Minibinder variants against a Flavobacteriaceae core-binding domain protein

The target was a core-binding (CB) domain-containing protein from Flavobacteriaceae.

Target sequence: MIKNERKYLEWIERNGVGKNDYVASSTKSYISYLNTVSKLIGEDISEKNLYNESCVVEIANKLNGLRSEKSISNYKSALRQYATMVQNT

Starting binder sequence: SEKKVSAKKLVKLLDEYPDFGFNNIQEVFEAAGMPQKEIVKIGGKLDKEDDKAKAKGVSEEEFLKGFKKKLRKAAKKLKSLSAEEIIALISQ

Folding the sequences together gives this model.
Amino acid sequence: MIKNERKYLEWIERNGVGKNDYVASSTKSYISYLNTVSKLIGEDISEKNLYNESCVVEIANKLNGLRSEKSISNYKSALRQYATMVQNT
Amino acid sequence: SEKKVSAKKLVKLLDEYPDFGFNNIQEVFEAAGMPQKEIVKIGGKLDKEDDKAKAKGVSEEEFLKGFKKKLRKAAKKLKSLSAEEIIALISQ
Repeated sequence: MIKNERKYLEWIERNGVGKNDYVASSTKSYISYLNTVSKLIGEDISEKNLYNESCVVEIANKLNGLRSEKSISNYKSALRQYATMVQNT
Repeated sequence: SEKKVSAKKLVKLLDEYPDFGFNNIQEVFEAAGMPQKEIVKIGGKLDKEDDKAKAKGVSEEEFLKGFKKKLRKAAKKLKSLSAEEIIALISQ
């Protein structure tokens, strides 16, 4: 589950999605990425576990062996936006 | 040994995911009932073949669009698909 999901959606709509993703991403894609990450790590995505870049790296490391390298790269883009939102709101 | 997934279900799921690609392709196969081990194998093959396509000047978008079309076409011919059959499509 994604805590602050509406706030996150508004954040990425305002600030855009990454152009470095391995597919053209959308705000719906970033929501899907976070829901997938939450399911795979067995934790809610929240300000408690995703508030800086170190958290992004830590969560991404848990995905190794569960998803492909390019998929994890795209998930990291969504994770990073969440952490940035937490830091700037 | 490899589990086959319903081709009809795969086509339905391709329409339900917002941006078919590396970010959600493994989720599509997972939702279709593919075991995690096979999902990782398919994802790895896609990553490798995308690198080859990029080296030939084919964009990631073009590569994935082509794979999506191949998957839909295969699903029209077969009632079910295995990870090996899907991997073969990636290389076509």

Every structure described here was computed, and every gain, loss or neutral effect is an estimate rather than a measurement.

The first mutation was Q36P, in binder helix 3, where Gln36 lay against target Leu66 and hydrogen-bonded to its backbone and to Arg67. The change seemed to do nothing to predicted binding. Proline kept the packing on Leu66 without the hydrogen bonds, which suggested that they contributed little. The starting design was retained.

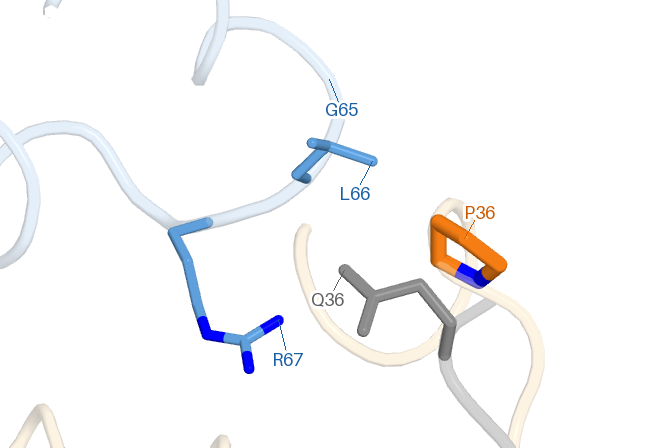
Q36P beside target Gly65, Leu66 and Arg67, with the old side chain gray, the new one orange and target residues blue. In every panel, a dashed line is a polar contact in that particular model; the text follows the consensus of the predictions, so the two can differ.

In binder helix 2, N23A replaced an asparagine that touched and hydrogen-bonded to target Tyr33. The predicted outcome was a large improvement, and this became the best design so far. Ala23 nestled among target Tyr33, Ser71, Asn74 and Tyr75, and the backbones of binder residues 22 and 23 formed hydrogen bonds to Asn74. Binder Asn24 took over the bond to Tyr33. The small methyl group probably let the main chain approach the target more closely.

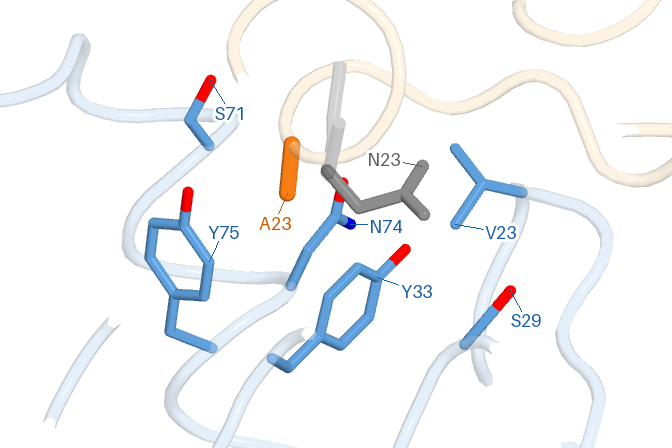
N23A among target Tyr33, Ser71, Asn74 and Tyr75.

A23V enlarged that alanine in its pocket of target Tyr33, Ser71, Asn74 and Tyr75. The variant was predicted to perform worse than the best design so far. Valine touched the same residues, but the backbone hydrogen bonds from binder residues 22 and 23 disappeared. Its branched side chain may have held the helix away from the target.

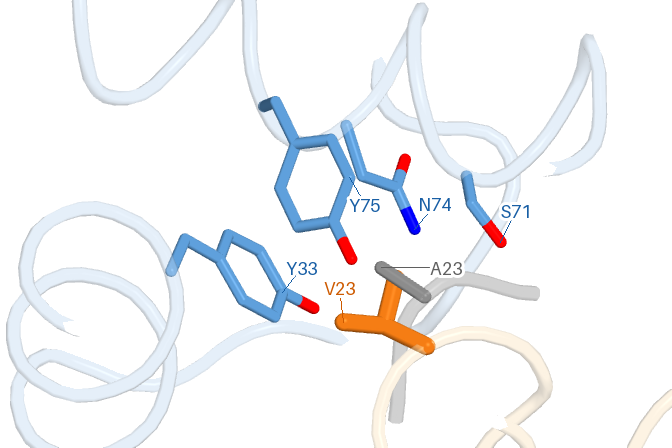
A23V with target Tyr33, Ser71, Asn74 and Tyr75.

Q26K put a lysine in binder helix 2, where Gln26 rested against target Arg67. It was predicted to reduce affinity sharply. No reliable bound arrangement emerged, so the new contacts were unknown, although a positive charge beside Arg67 was a plausible source of repulsion.

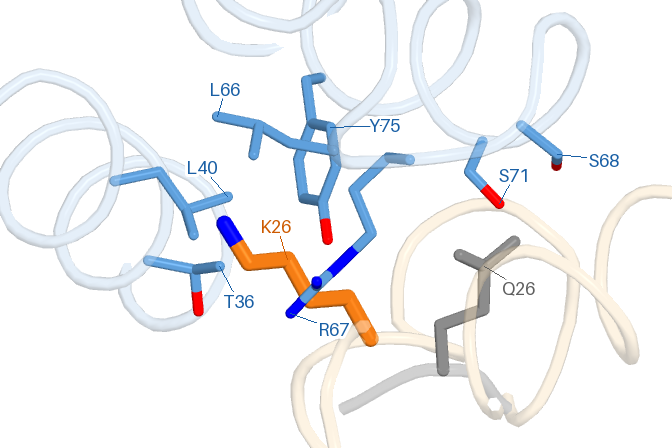
Q26K laid onto the earlier design's pose, near target Arg67, Ser68 and Ser71.

A23I returned to the binder alanine enclosed by target Tyr33, Ser71, Asn74 and Tyr75. The change seemed to hurt predicted binding badly. Like valine, isoleucine kept the packing but lost the backbone hydrogen bonds of binder residues 22 and 23, presumably through crowding. New salt bridges from binder Glu27 to target Lys39 and Arg67 did not compensate.

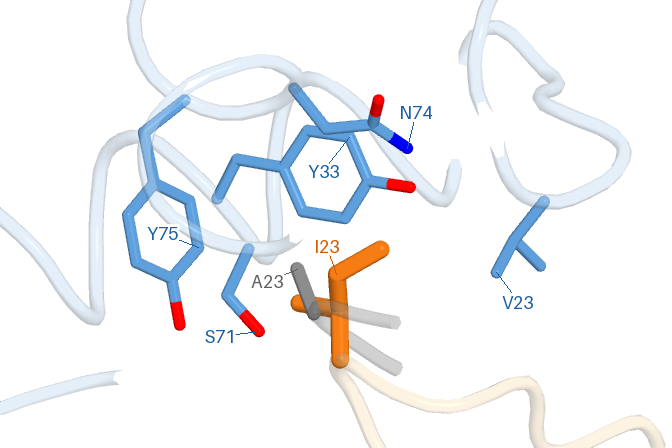
A23I surrounded by target Tyr33, Ser71, Asn74 and Tyr75.

E27F replaced a glutamate in binder helix 2 that hydrogen-bonded to target Ser32, Thr36 and Tyr75 and lay against Thr36. The computed outcome was a steep decline. Phenylalanine only grazed Ser32 and Thr36, so the rigid ring apparently gave up the polar contacts without finding useful packing in return.

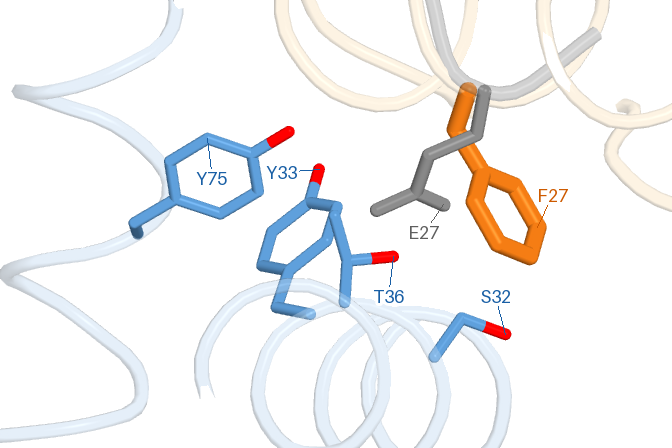
E27F beside target Ser32, Tyr33, Thr36 and Tyr75.

A23M introduced a long, flexible side chain where binder Ala23 met target Tyr33, Ser71, Asn74 and Tyr75. In the predictions, the variant performed far worse than the best design so far. Methionine also reached target Val23, yet the backbone hydrogen bonds of binder residues 22 and 23 were lost again. Because methionine is unbranched, size seemed a better explanation than branching alone.

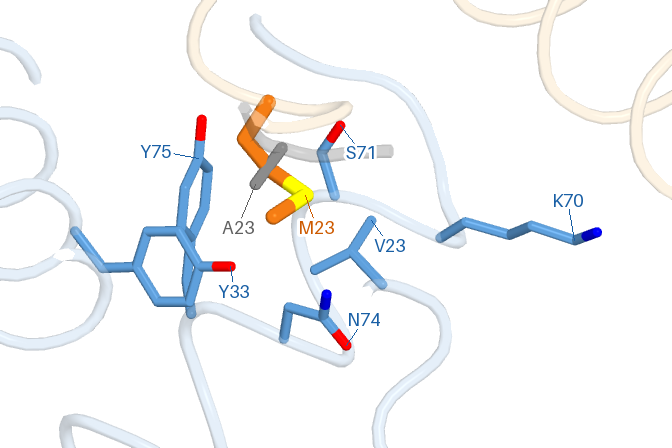
A23M with target Val23, Tyr33, Ser71, Asn74 and Tyr75.

D47Q altered binder helix 3, where Asp47 hydrogen-bonded to target Ser68 and the backbones of Glu69 and Lys70, and also leaned on Lys70. It was predicted to reduce affinity greatly. The binder adopted a different pose, with Gln47 bonding to target Ser26 and the backbone of Ala24. A short carboxylate suits the exposed backbone NH groups at the start of a helix, and the longer, neutral glutamine probably could not serve as that anchor.

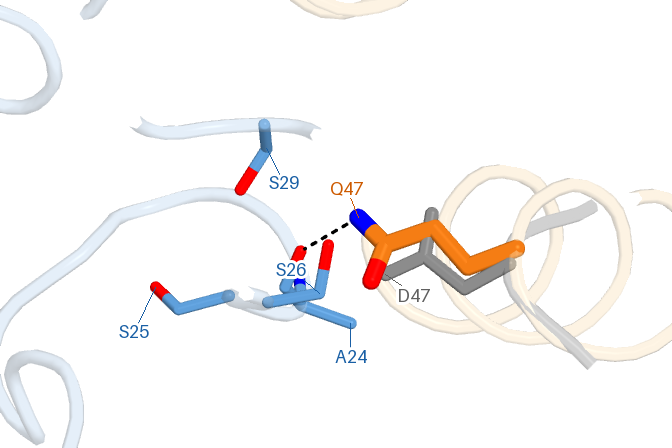
D47Q with the old binder laid onto the new pose, near target Ala24, Ser25, Ser26 and Ser29.

E30D shortened the acid in binder helix 2 that formed salt bridges with target Lys39 and Arg67. The change appeared to make no difference to predicted binding. Aspartate kept the same partners, whose long, flexible side chains could probably adjust to its shorter reach. Glu30 was retained.

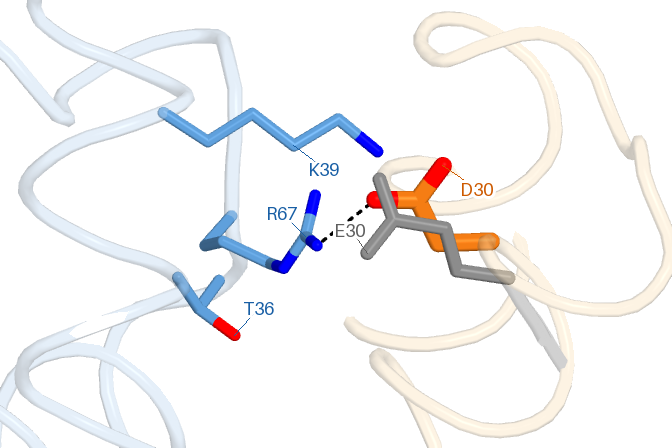
E30D near target Thr36, Lys39 and Arg67.

F22N removed a ring in binder helix 2. Phe22 lay against target Lys70 and Ser71, while its backbone hydrogen-bonded to Ser71 and Asn74. The predicted outcome was a decline. Asparagine made only glancing contact with target Ser68 and Ser71, and binder Ala23 lost its hold on Asn74. The ring may therefore have helped to seat its neighbor as well.

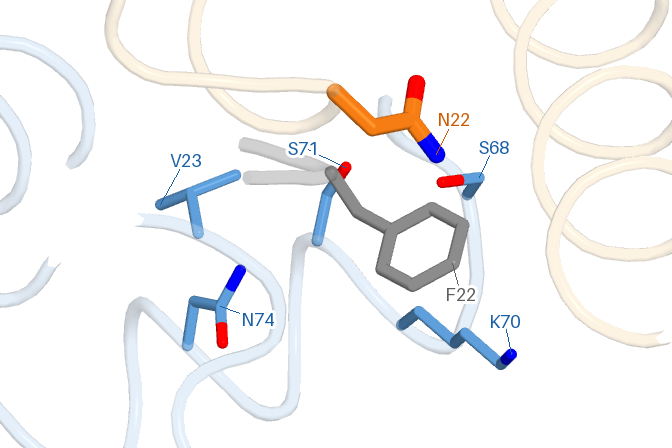
F22N beside target Ser68, Lys70, Ser71 and Asn74.

D50Y replaced an aspartate in binder helix 3 that formed a salt bridge with target Lys70. The variant was predicted to fare far worse than the best design so far. It could not be placed on the target with confidence. Loss of the charge pairing and the bulk of the ring were both possible causes.

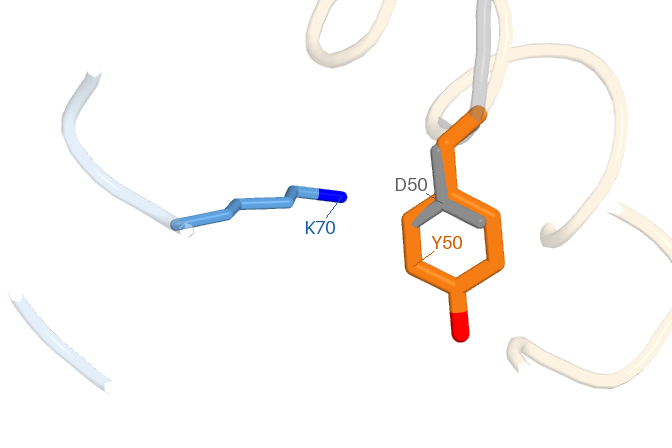
D50Y laid onto the earlier design's pose, beside target Lys70.

E27M exchanged the binder glutamate that bonded to target Ser32, Thr36 and Tyr75 for methionine. It was predicted to preserve affinity, and Glu27 stayed. Met27 lay against target Tyr33 and Thr36, and the backbone of binder Ala23 gained a hydrogen bond to target Ser71. Unlike phenylalanine, a flexible chain seemed able to fit this surface well enough to offset the lost polar contacts.

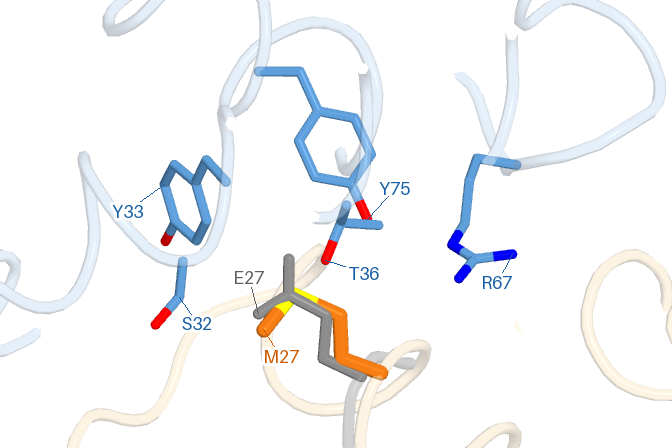
E27M with target Ser32, Tyr33, Thr36 and Tyr75.

D47Y placed a tyrosine where binder Asp47 bonded to target Ser68 and the backbones of Glu69 and Lys70. The change seemed to hurt severely in the predictions, and no dependable pose was found. As with glutamine, the likely problem was that a larger, uncharged side chain could not cap the start of the target helix.

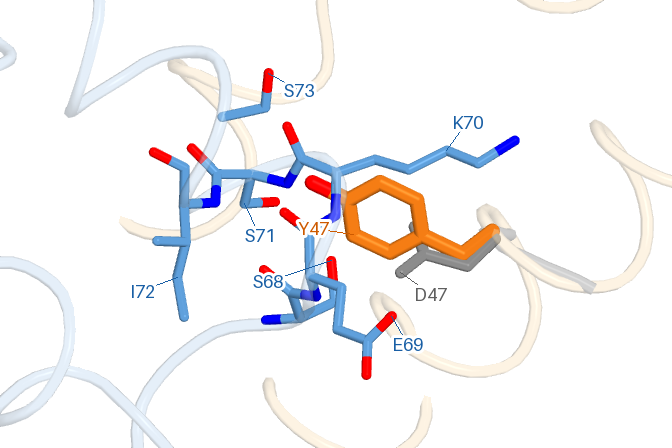
D47Y laid onto the earlier design's pose, near target Ser68, Glu69, Lys70 and Ser71.

F22E put an acid in place of the binder ring that rested on target Lys70 and Ser71. The computed result was a large decline in binding. Despite the nearby lysine, glutamate formed no salt bridge and merely brushed the surface. Binder Ala23 lost its backbone bond to target Asn74, and binder Asn24 lost contact with target Tyr33. Together with F22N, this suggested that the position needed nonpolar packing.

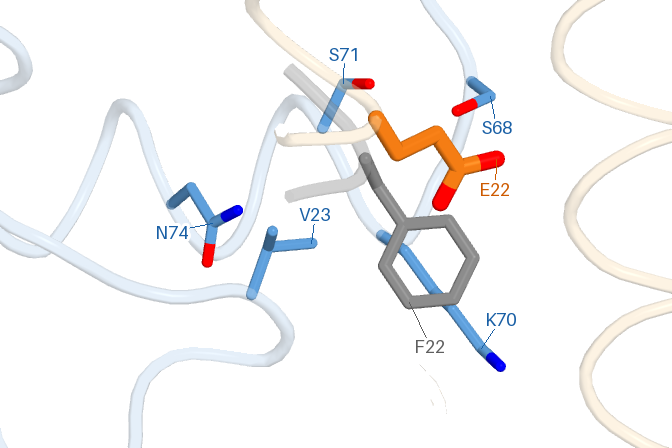
F22E near target Val23, Ser68, Lys70, Ser71 and Asn74.

G44K added a side chain in binder helix 3, where Gly44 only skimmed target Ser68. The variant was predicted to outperform the best design so far, and G44K was carried forward with N23A. Lysine also scarcely reached Ser68, so direct contact did not explain the gain. Binder Ala23 acquired a backbone bond to target Ser71, though that had also appeared with the neutral E27M. Replacing a flexible glycine may have steadied the helix.

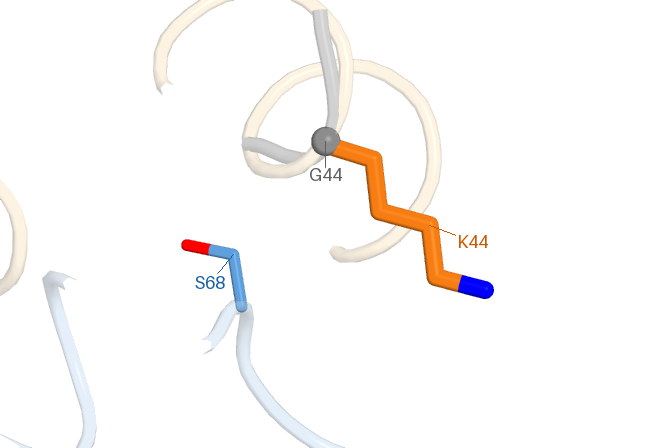
G44K beside target Ser68.

A23Q changed the binder alanine that sat among target Tyr33, Ser71, Asn74 and Tyr75, its backbone now bonded to Ser71 and Asn74. The mutation was predicted to lower affinity markedly. Glutamine made its own hydrogen bonds to Tyr33 and Asn74, but those backbone bonds vanished, as did the bond from binder Phe22 to Asn74. Extra bulk seemed costly here whether it was polar or nonpolar.

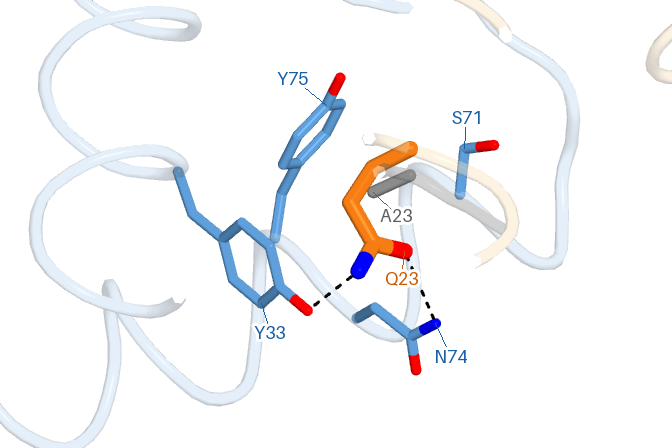
A23Q among target Tyr33, Ser71, Asn74 and Tyr75.

D50E lengthened the binder aspartate paired with target Lys70. The change seemed to weaken predicted binding. Glutamate kept the salt bridge and added packing against the lysine, so the contacts did not account for the decline. One possibility was that the longer side chain lost more freedom on binding.

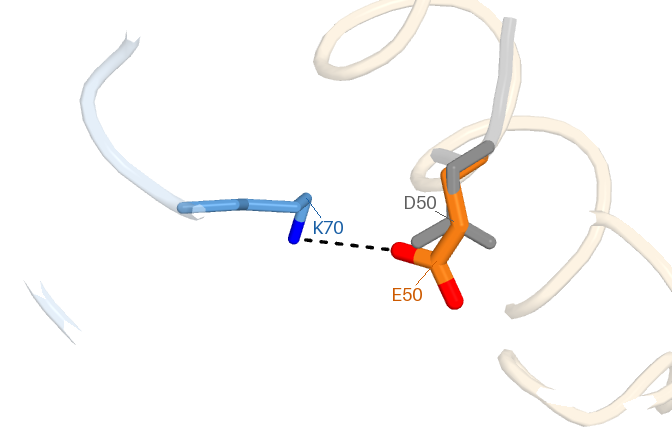
D50E beside target Lys70.

E61K reversed a charge in binder helix 4, where Glu61 lay against target Tyr22. The predicted outcome was an improvement, and the mutation joined N23A and G44K. Lys61 had no persistent contact with the target. Elsewhere, binder Glu16 gained a salt bridge and a backbone hydrogen bond with target Lys28, and binder Glu27 settled against target Ser32. The benefit was probably indirect, and its cause remained unclear.

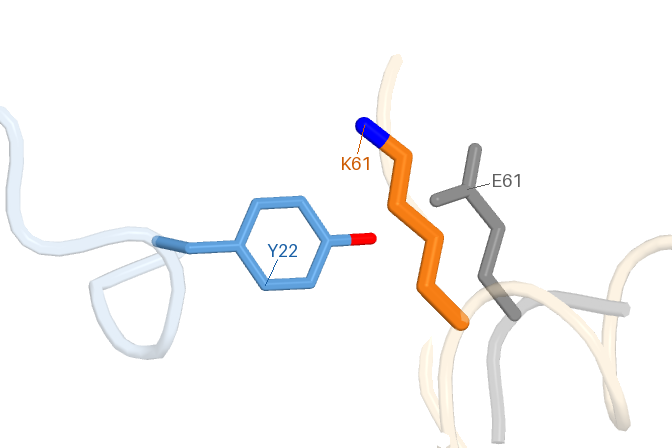
E61K near target Tyr22.

Y17Q replaced a binder loop tyrosine that rested on target Lys28 and hydrogen-bonded to target Ser32. It was predicted to leave affinity about the same and was not kept. Gln17 made no lasting contact, and binder Glu16 lost its links to Lys28. However, binder Pro18 now touched target Lys28 and Ser29, and binder Asp19 bonded to the backbone of target Ser26, so the loop may have compensated.

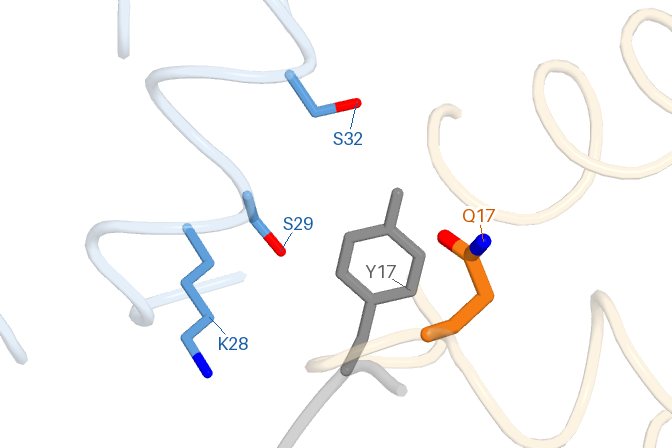
Y17Q with target Lys28, Ser29 and Ser32.

The best design overall carried N23A, G44K and E61K. It was predicted to bind far better than the starting design, with a confidently modelled interface.

Final binder sequence: SEKKVSAKKLVKLLDEYPDFGFANIQEVFEAAGMPQKEIVKIGKKLDKEDDKAKAKGVSEKEFLKGFKKKLRKAAKKLKSLSAEEIIALISQ

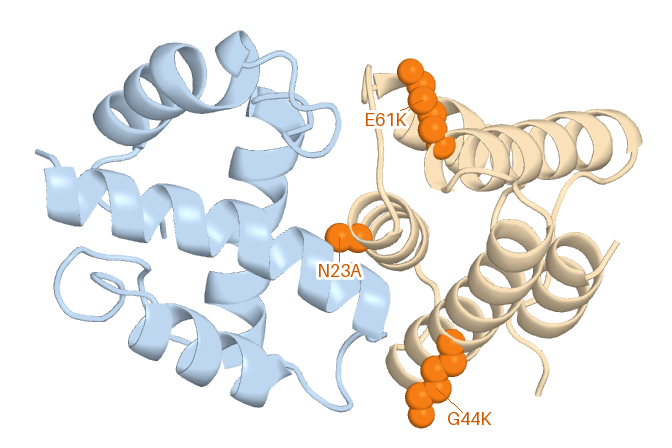
The final complex, with the target pale blue, the binder pale orange and the side chains changed by N23A, G44K and E61K as orange spheres.

For this target, the predictions favored a close approach of binder helix 2, with alanine at position 23 against target Tyr33, Ser71, Asn74 and Tyr75. Every larger residue tried there did worse, even when it added contacts. On the same helix they favored phenylalanine over polar residues at 22, glutamine over lysine at 26, and glutamate or methionine over phenylalanine at 27. Either acid served at binder position 30, facing target Lys39 and Arg67.

On binder helix 3, the predictions favored aspartate at 47 for the start of the target helix and at 50 for target Lys70, and disfavored the longer or aromatic replacements tried. Binder positions 17 and 36 tolerated their mutations, while lysines at 44 and 61 helped with little or no direct contact. The main things to avoid were bulk at binder position 23, loss of the ring at 22, a ring at 27, positive charge at 26 and loss of either short acid at 47 or 50.